# Nanobody design against an RNase P subunit p30 family protein

The target was an RNase P subunit p30 family protein from Pentapetalae, possibly a single domain of it.

Target sequence: MAFFDLNVPYSYPSQSGGKEVAVSVANKLRVKLATKAMELGYVGIAHNHSIGGVMTEKDSCTIPLLTLGSLIKAAPRLSSSVAFHRDLLGVPRSTPFRQYTRVTVKLESKAQCLGLNSGNPVLKSYDIVAVRPMNQYAFDQACTKAEVDIISIDFSNLPFRLMHPTVKAAIKRGVYFEIKYSDLLKDAEKRRQVISNAQLLVDWTKGKNLIISSGSPSVTELRGLFSLLLLLHMDLDGEDNICP

Starting nanobody (both chains are numbered sequentially): QVQLVESGGGSVQAGGSLRLSCAASGKSYGITFYGWFRQAPGKEREGVAALHYIFEVTYYADSVKGRFTVSLDNAKNTVYLQMNSLKPEDTALYYCAASTRRRRGYLGTEYYDYWGQGTQVTVSA

In silico complex, binder last:
């Protein structure tokens, strides 16, 4: 069973100030995060760029992947039990860690919704396209019309109602719903709200088309899948299913 | 631009097995699915199996469910179609395809943008 964290935040250097030093620190953190993910049994991640405002051609993907050399150096430092398990699963040392690029669009307006289609060259430059709907209209459009892979929902603070027919329409279209577990690690009240809201979604989807991701750049907030299932009080049966 | 090259076709008796390979190369913006299609003489090209590039979720035509398995070796950029319990009706030219569309019609030819040249599979009674 292979695990991916498809929501590892990435910020472009132009937003960092003190550009050269901030980039070096950010790259060191990315290597640490990849190493931790490998130790926890993850076989890959997706670097996520979030767009909160008007999308422009400057949002086209320029995310630098971690170099093969740095990944190979990190892979030999895994504990012998983790290294053996990865060898048994056939994870090659020449490609020790899969990396993908992701964009997440904060979705508020009708105009933004209309831009979520196969013809959008900014979106096409990423491996994965996700949306974070901020109102009922945006959620309904994401579920029924938008050409996206993932709908990312803040289950701790829902700005819309989950509607059974709308959720089923998204699943029929092959869209995945994302639960970010990093919010569960910080606040017991948020944890209860996330579990309560997510259980409605799990019941309606029958555990299909659900993704669990970190949603945080913090190395200390990464968790293995089994620890996450215990925290969310959820069972996974098979690779892409959650069974009651 | 993506280039797709199929291999592994051949002749086999009914009940036998074959494994098709599709090597993907070239620059690929926005690839979302790989698919396998087939076309028998005088018939339309039909979808057989599809696999999401990242999530690796699989889809199958009813006629092949339980007999065929699509998979991806991400390190080699190679898509496989394992065909078991082959029937004479499976005789066709098999194509590998890649899509840039995000969902819909996983087995519909209209959703695939890149195509290989095909590999022949012949199943004798």
């Amino acid at each position: 069973m292979a695990f991916f964290d498809l929501n590892v935040p990435y910020s472009y250097p132009s937003q960092s100030g003190g550009k050269e030093v901030a980039v070096s620190v950010a790259n060191k953190l990315r290597v640490k995060l990849a190493t931790k993910a490998m130790e926890l049994g993850y076989v890959g991640i997706a670097h996520n760029h979030s767009i909160g405002g008007v999308m422009t051609e400057k949002d086209s993907c320029t995310i630098p992947l971690l170099t093969l050399g740095s990944l190979i150096k990190a892979a030999p430092r895994l504990s012998s039990s983790v290294a053996f398990h990865r060898d048994l699963l056939g994870v090659p040392r020449s490609t020790p860690f899969r990396q993908y690029t992701r964009v997440t669009v904060k979705l508020e307006s009708k105009a933004q919704c209309l831009g979520l289609n196969s013809g959008n060259p900014v979106l096409k430059s990423y491996d994965i396209v996700a949306v974070r709907p901020m109102n009922q209209y945006a959620f309904d459009q994401a579920c029924t019309k938008a050409e996206v892979d993932i709908i990312s929902i803040d289950f701790s603070n829902l700005p819309f109602r989950l509607m059974h027919p709308t959720v089923k329409a998204a699943i029929k279209r092959g869209v995945y719903f994302e639960i970010k577990y990093s919010d569960l690690l910080k606040d017991a009240e948020k944890r209860r709200q996330v579990i309560s809201n997510a259980q409605l979604l799990v019941d309606w989807t029958k555990g299909k088309n659900l993704i669990i991701s970190s949603g945080s750049p913090s190395v200390t907030e990464l968790r293995g899948l089994f620890s996450l299932l215990l925290l969310l009080h959820m069972d996974l049966d098979g690779e892409d299913n959650i069974c009651p | 631009q993506v280039q797709l090259v199929e291999s592994g076709g051949g002749s086999v008796q009914a009940g036998g097995s074959l494994r098709l390979s599709c090597a993907a190369s070239g620059k690929s913006y926005g690839i979302t699915f790989y698919g396998w299609f087939r076309q028998a003489p005088g018939k339309e090209r039909e979808g057989v199996a599809a696999l999401h590039y990242i999530f690796e979720v699989t889809y199958y035509a009813d006629s092949v469910k339980g007999r065929f398995t699509v998979s991806l070796d991400n390190a080699k950029n190679t898509v496989y179609l394992q065909m078991n319990s082959l029937k004479p009706e499976d005789t066709a030219l098999y194509y590998c395809a890649a899509s840039t569309r995000r969902r819909r019609g996983y087995l519909g030819t209209e959703y695939y943008d890149y195509w290989g040249q095909g590999t022949q599979v012949t199943v004798s009674a």

All structures and outcomes here came from a prediction model, and real binding may differ.

## 1. R102->Y

Predicted binding after R102->Y, in the binder's CDR3, was far worse than that of the parent (the best design so far, here the starting nanobody). R102 had formed a salt bridge with target D149, hydrogen-bonded to the backbone of Y126 and D127, and packed against V129 and E147 to D149. With tyrosine, the binder could not be placed reliably, probably because a neutral ring cannot replace arginine's charge and array of hydrogen-bond donors. The parent was kept.

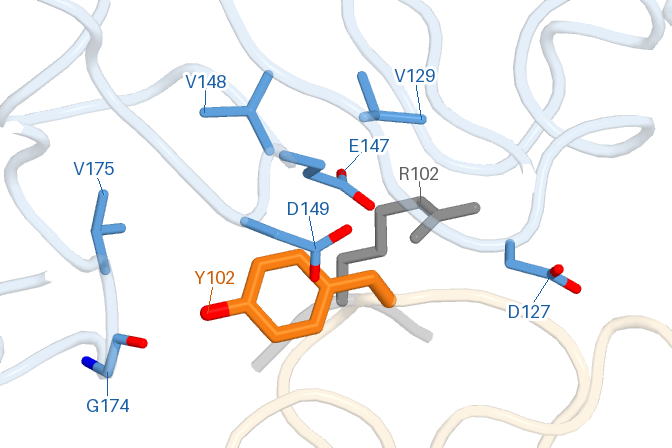
R102->Y overlaid on the parent's pose, with the old side chain gray, the new one orange, and target residues including D127, E147 and D149 blue. Only one of the repeated predictions is pictured each time, with dashes for its possible hydrogen bonds; only those that persist from model to model count as bonds in the text.

## 2. F55->I + R102->L

Judged against the parent, the F55->I + R102->L variant's modelled hold on the target was far looser. No dependable pose emerged. In CDR2, F55 had rested against target L6, I150, Y176 and I211, a largely hydrophobic patch where isoleucine would offer less surface. Leucine at 102 could supply none of arginine's polar side-chain bonds. Either change may have contributed, and both were dropped.

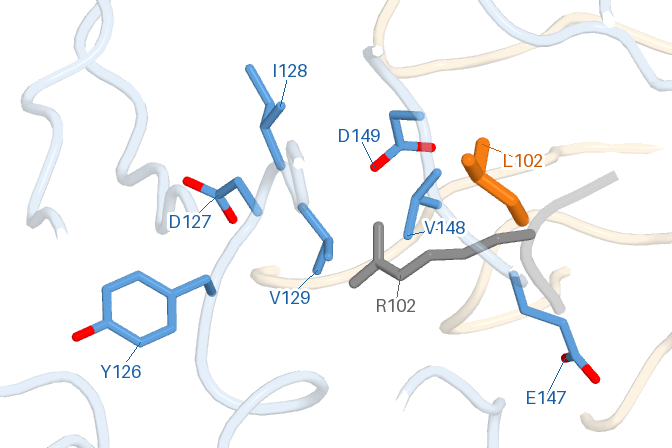
R102->L overlaid on the parent's pose, near target Y126, D127 and D149.

## 3. Y29->D

By the model's reckoning, Y29->D was about as good a binder as the parent. This CDR1 position only grazed target K124, whether tyrosine or aspartate. The added negative charge formed no salt bridge with the lysine, and Y29 stayed.

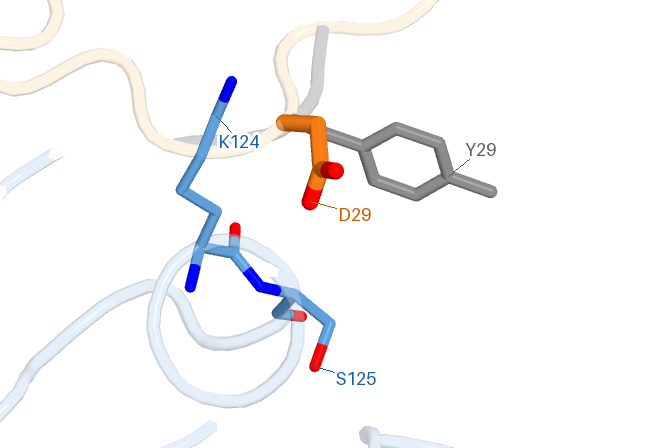
Y29->D beside target K124 and S125.

## 4. I54->V + R102->Y

For I54->V + R102->Y, the prediction was sharply reduced binding. I54 in CDR2 had packed against target Y100, D127 and I128, but the variant's position on the target was uncertain. R102->Y alone had done the same, so this round revealed little about valine. Neither substitution was kept.

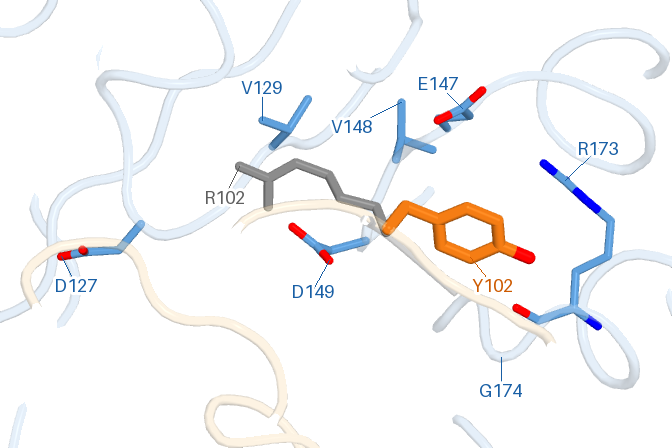
R102->Y overlaid on the parent's pose, near target V129, D149 and R173.

## 5. R103->K

With R103->K, the predicted interaction was essentially unaffected. The CDR3 arginine had packed against target E147 while lying near the positively charged R173. Lysine only brushed E147 and no longer showed that close approach of like charges, so a small loss and a small gain may have cancelled. The parent stood.

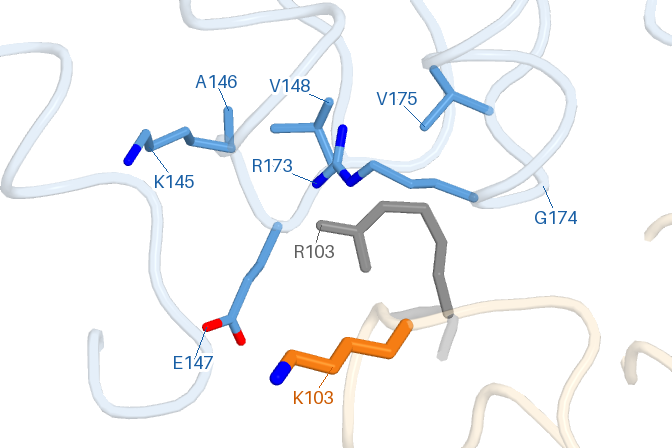
R103->K near target E147 and R173.

## 6. V57->A

Computed binding after V57->A was on par with the parent's. Both side chains at this CDR2 position made only glancing contact with target Y176, so trimming valine presumably removed little of use. The substitution was not adopted.

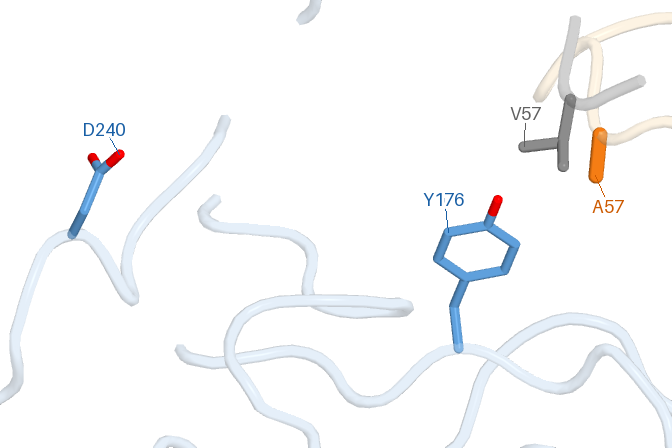
V57->A near target Y176 and D240.

## 7. T100->V + R102->Y

Against the parent, the T100->V + R102->Y variant's predicted grip was much looser. The binder's T100, in CDR3, had only skimmed target S118, and the variant had no trustworthy pose. Losing R102's salt bridge and hydrogen bonds could account for the result, masking any effect of valine. The parent was retained.

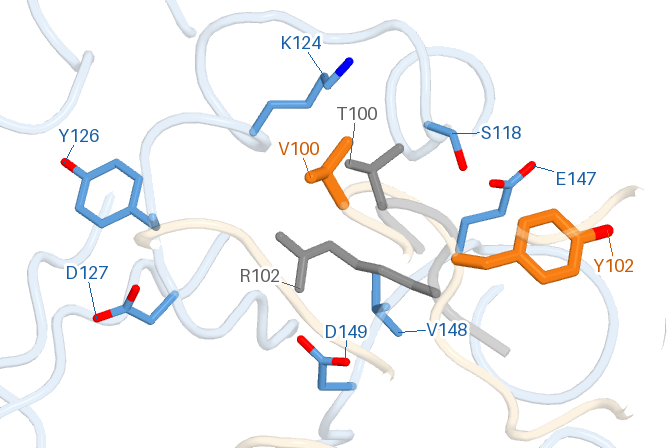
T100->V + R102->Y overlaid on the parent's pose, near target S118, K124 and D149.

## 8. F55->H + E56->T

The model rated F55->H + E56->T a far weaker binder than the parent. Even with R102 intact, it could not settle on a pose. Histidine is more polar than phenylalanine and probably suited the patch around target L6 and I150 poorly, while threonine could not keep E56's salt bridge to target R98. These CDR2 effects could not be separated, and both substitutions were discarded.

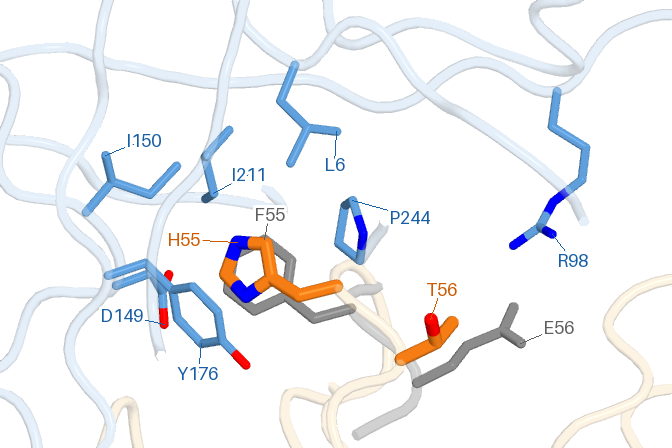
F55->H + E56->T with target L6, R98, I150 and Y176.

## 9. I54->V

On its own, I54->V was predicted to enhance binding. Valine, shorter by one carbon, packed against the same target residues (Y100, D127 and I128), while the neighbouring binder residue F55 lost contact with target I211. These contacts did not explain the gain. The variant became the parent.

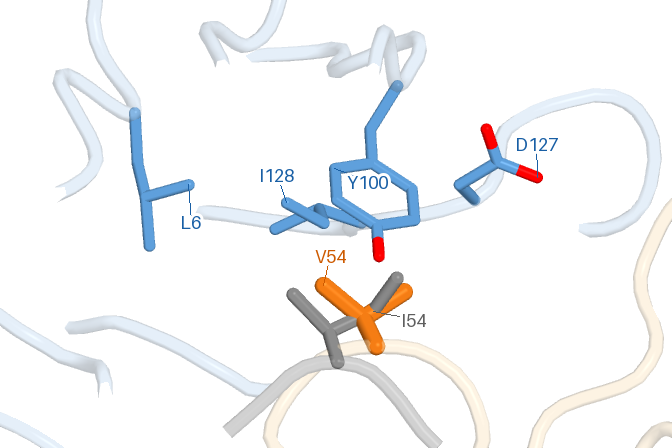
I54->V with target L6, Y100, D127 and I128.

## 10. E56->N + T100->N

With E56->N + T100->N, the modelled interaction suffered. Neutral N56 gave up the salt bridge to target R98 and hardly reached it. The binder's T100 had packed against target K124 in this parent, whereas N100 only grazed K124 and S118. Either loss could have outweighed F55's renewed contact with target I211. The parent was unchanged.

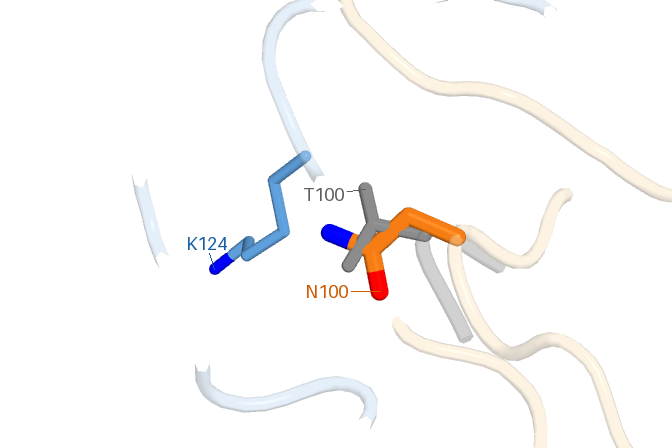
T100->N beside target K124.

## 11. G30->V + H52->R

Predicted binding after G30->V + H52->R was better than the parent's. In CDR1, V30 kept glycine's backbone-to-backbone hydrogen bond with target K124 and added packing against Y126 and D127. In CDR2, H52 had scarcely reached target D149. The longer, positively charged R52 formed a salt bridge with it, hydrogen-bonded to the G174 backbone and packed against Y176.

The pose shifted, bringing binder Y29 against target P121 and K124 and binder Y53 against D127, while F55 lost a contact with D149. Either substitution could have driven the gain, and both were carried forward.

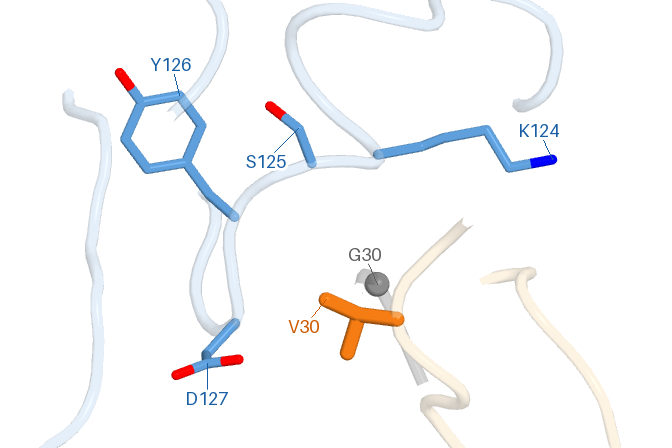
G30->V with target K124, S125, Y126 and D127.

## 12. V54->A + F55->P

Relative to the parent, the V54->A + F55->P variant's computed hold was far looser. A54 kept valine's contact with target I128 and added Y100. F55, by now packed against target F4, L6 and Y100, had also made a backbone hydrogen bond to Y100, but proline kept only the F4 and L6 contacts. The pose moved, and binder R52 lost its bond to the target's G174 backbone.

Proline lacks both an aromatic ring and a backbone NH, so it was a plausible cause, though alanine's share was unknown. Neither was kept.

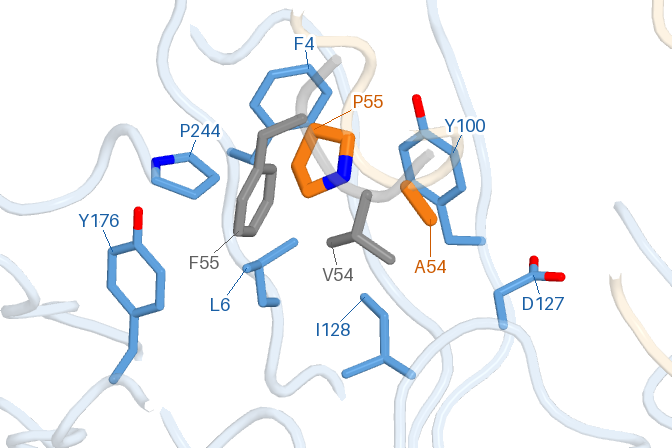
V54->A + F55->P with target F4, L6, Y100 and I128.

## 13. V54->I + R103->S

In the model's estimate, V54->I + R103->S was a stronger binder than the parent. The restored isoleucine packed against target D149 as well as I128. R103 had only brushed target R173, and the small, neutral serine lay lightly against V148 and R173 to V175. Binder R102 gained a backbone hydrogen bond to target E147, although binder R104 came close to the like charge of R173.

Serine may have let CDR3 settle more closely, and isoleucine may have suited the shifted pose, but neither was tested alone here. The variant became the parent.

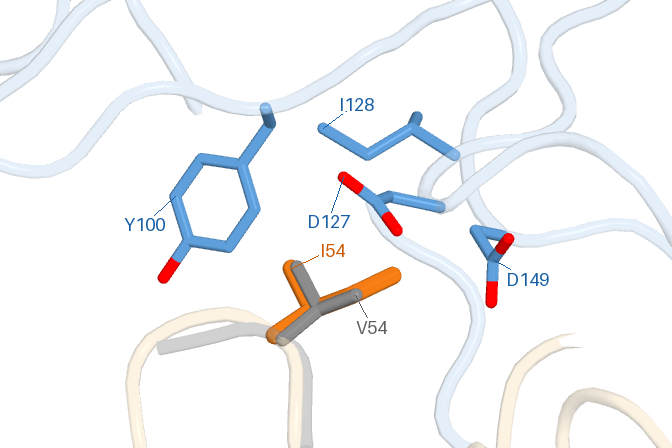
V54->I with target Y100, D127, I128 and D149.

## 14. R102->Y + Y106->V

The prediction for R102->Y + Y106->V was greatly reduced binding. No reliable pose was found. R102's hydrogen bonds had by now extended to the backbone of target L123, whereas Y106, also in CDR3, only grazed target R173 and G174. As in round 1, losing the arginine was probably enough. The parent stayed.

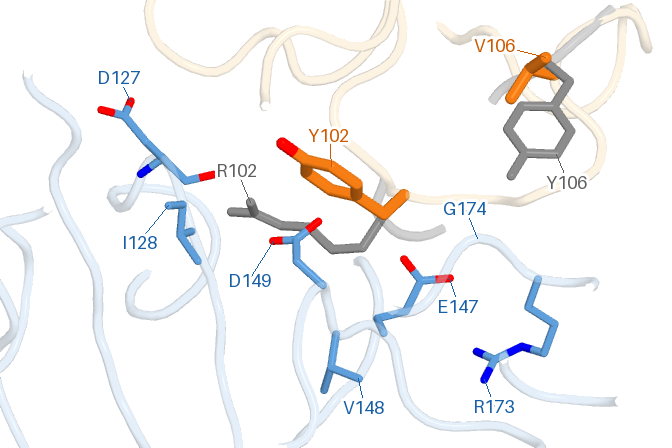
R102->Y + Y106->V overlaid on the parent's pose, near target D149, R173 and G174.

## 15. V30->S

With V30->S, the computed interaction was largely unaffected. Serine kept the backbone bond to target K124 and traded valine's packing on Y126 and D127 for a hydrogen bond to D127. Elsewhere, binder S103 gained hydrogen bonds to target E147, binder R104 eased away from R173, and contact with target Y100 passed from F55 to I54. Position 30 appeared to accept a small side chain of either polarity, and V30 remained.

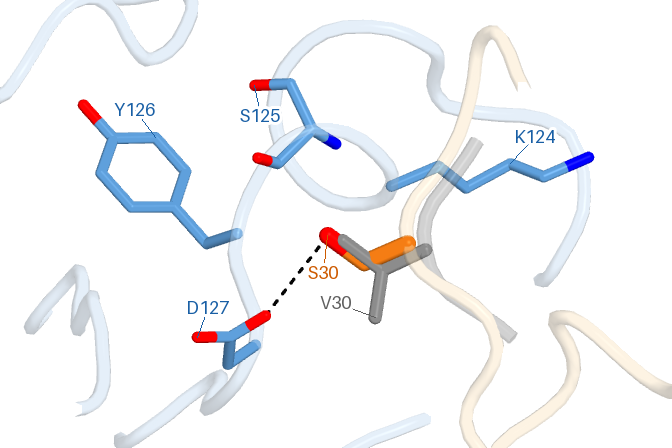
V30->S with target K124, Y126 and D127.

## 16. Y53->D + S103->Y

Modelled binding after Y53->D + S103->Y was far worse than the parent's. Y53 in CDR2 had hydrogen-bonded to target R98 and packed against Y100 and D127. Aspartate made a salt bridge to R98 but lost the packing, and the bulky Y103 found no stable contact.

The pose shifted. Binder I54 exchanged target D149 for Y100, and F55 lost its F4 contact and its backbone bond to Y100. The new salt bridge apparently could not offset these losses, and both substitutions were dropped.

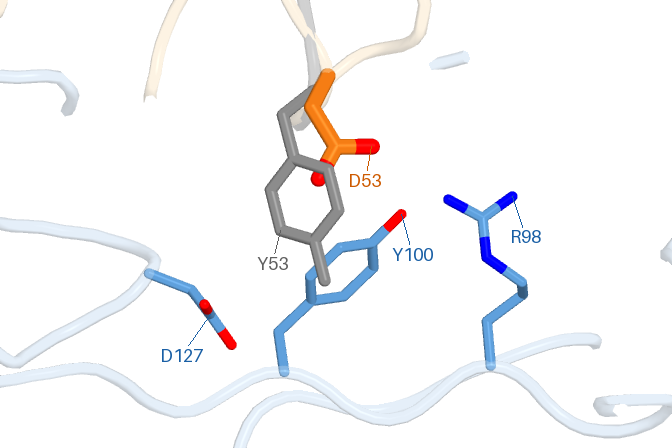
Y53->D with target R98, Y100 and D127.

## The best design

The round 13 design was the best overall, with a confidently modelled interface and far better predicted binding than the start. Its net change was G30->V + H52->R + R103->S, since position 54 had returned to isoleucine.

Final sequence: QVQLVESGGGSVQAGGSLRLSCAASGKSYVITFYGWFRQAPGKEREGVAALRYIFEVTYYADSVKGRFTVSLDNAKNTVYLQMNSLKPEDTALYYCAASTRRSRGYLGTEYYDYWGQGTQVTVSA

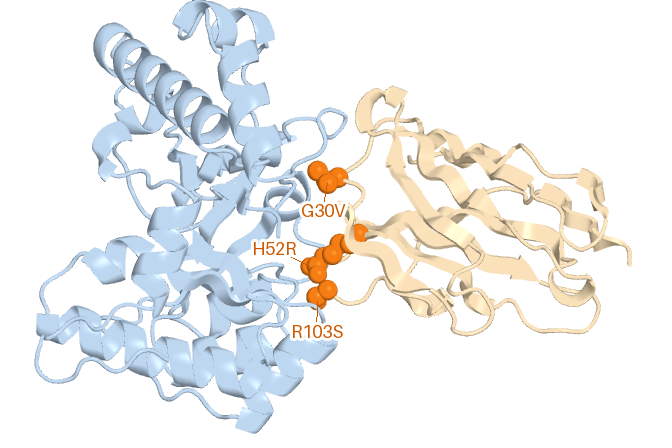
The final complex, with the target pale blue, the binder pale orange and the side chains that differ from the start as orange spheres.

## What this target wants

Above all, the predictions favored arginine at binder position 102, pairing with target D149 and bonding to the backbone of L123, Y126 and D127. They also favored a design with a second arginine, at 52, reaching D149 and G174.

In CDR2, the favored designs had aromatic Y53 near target R98 and Y100, isoleucine or valine at 54 against I128, and F55 against F4, L6 and Y100. In CDR1, position 30 held a backbone bond to target K124 and did equally well with valine or serine. Small, neutral serine suited position 103, beside target R173, as part of the round 13 pair.

The predictions argued most clearly against replacing R102 with tyrosine. Variants with L102, with isoleucine, histidine or proline at 55, with neutral T56 or N56, or with D53 and Y103 were also predicted to bind worse, though each carried a second substitution that could have shared the blame.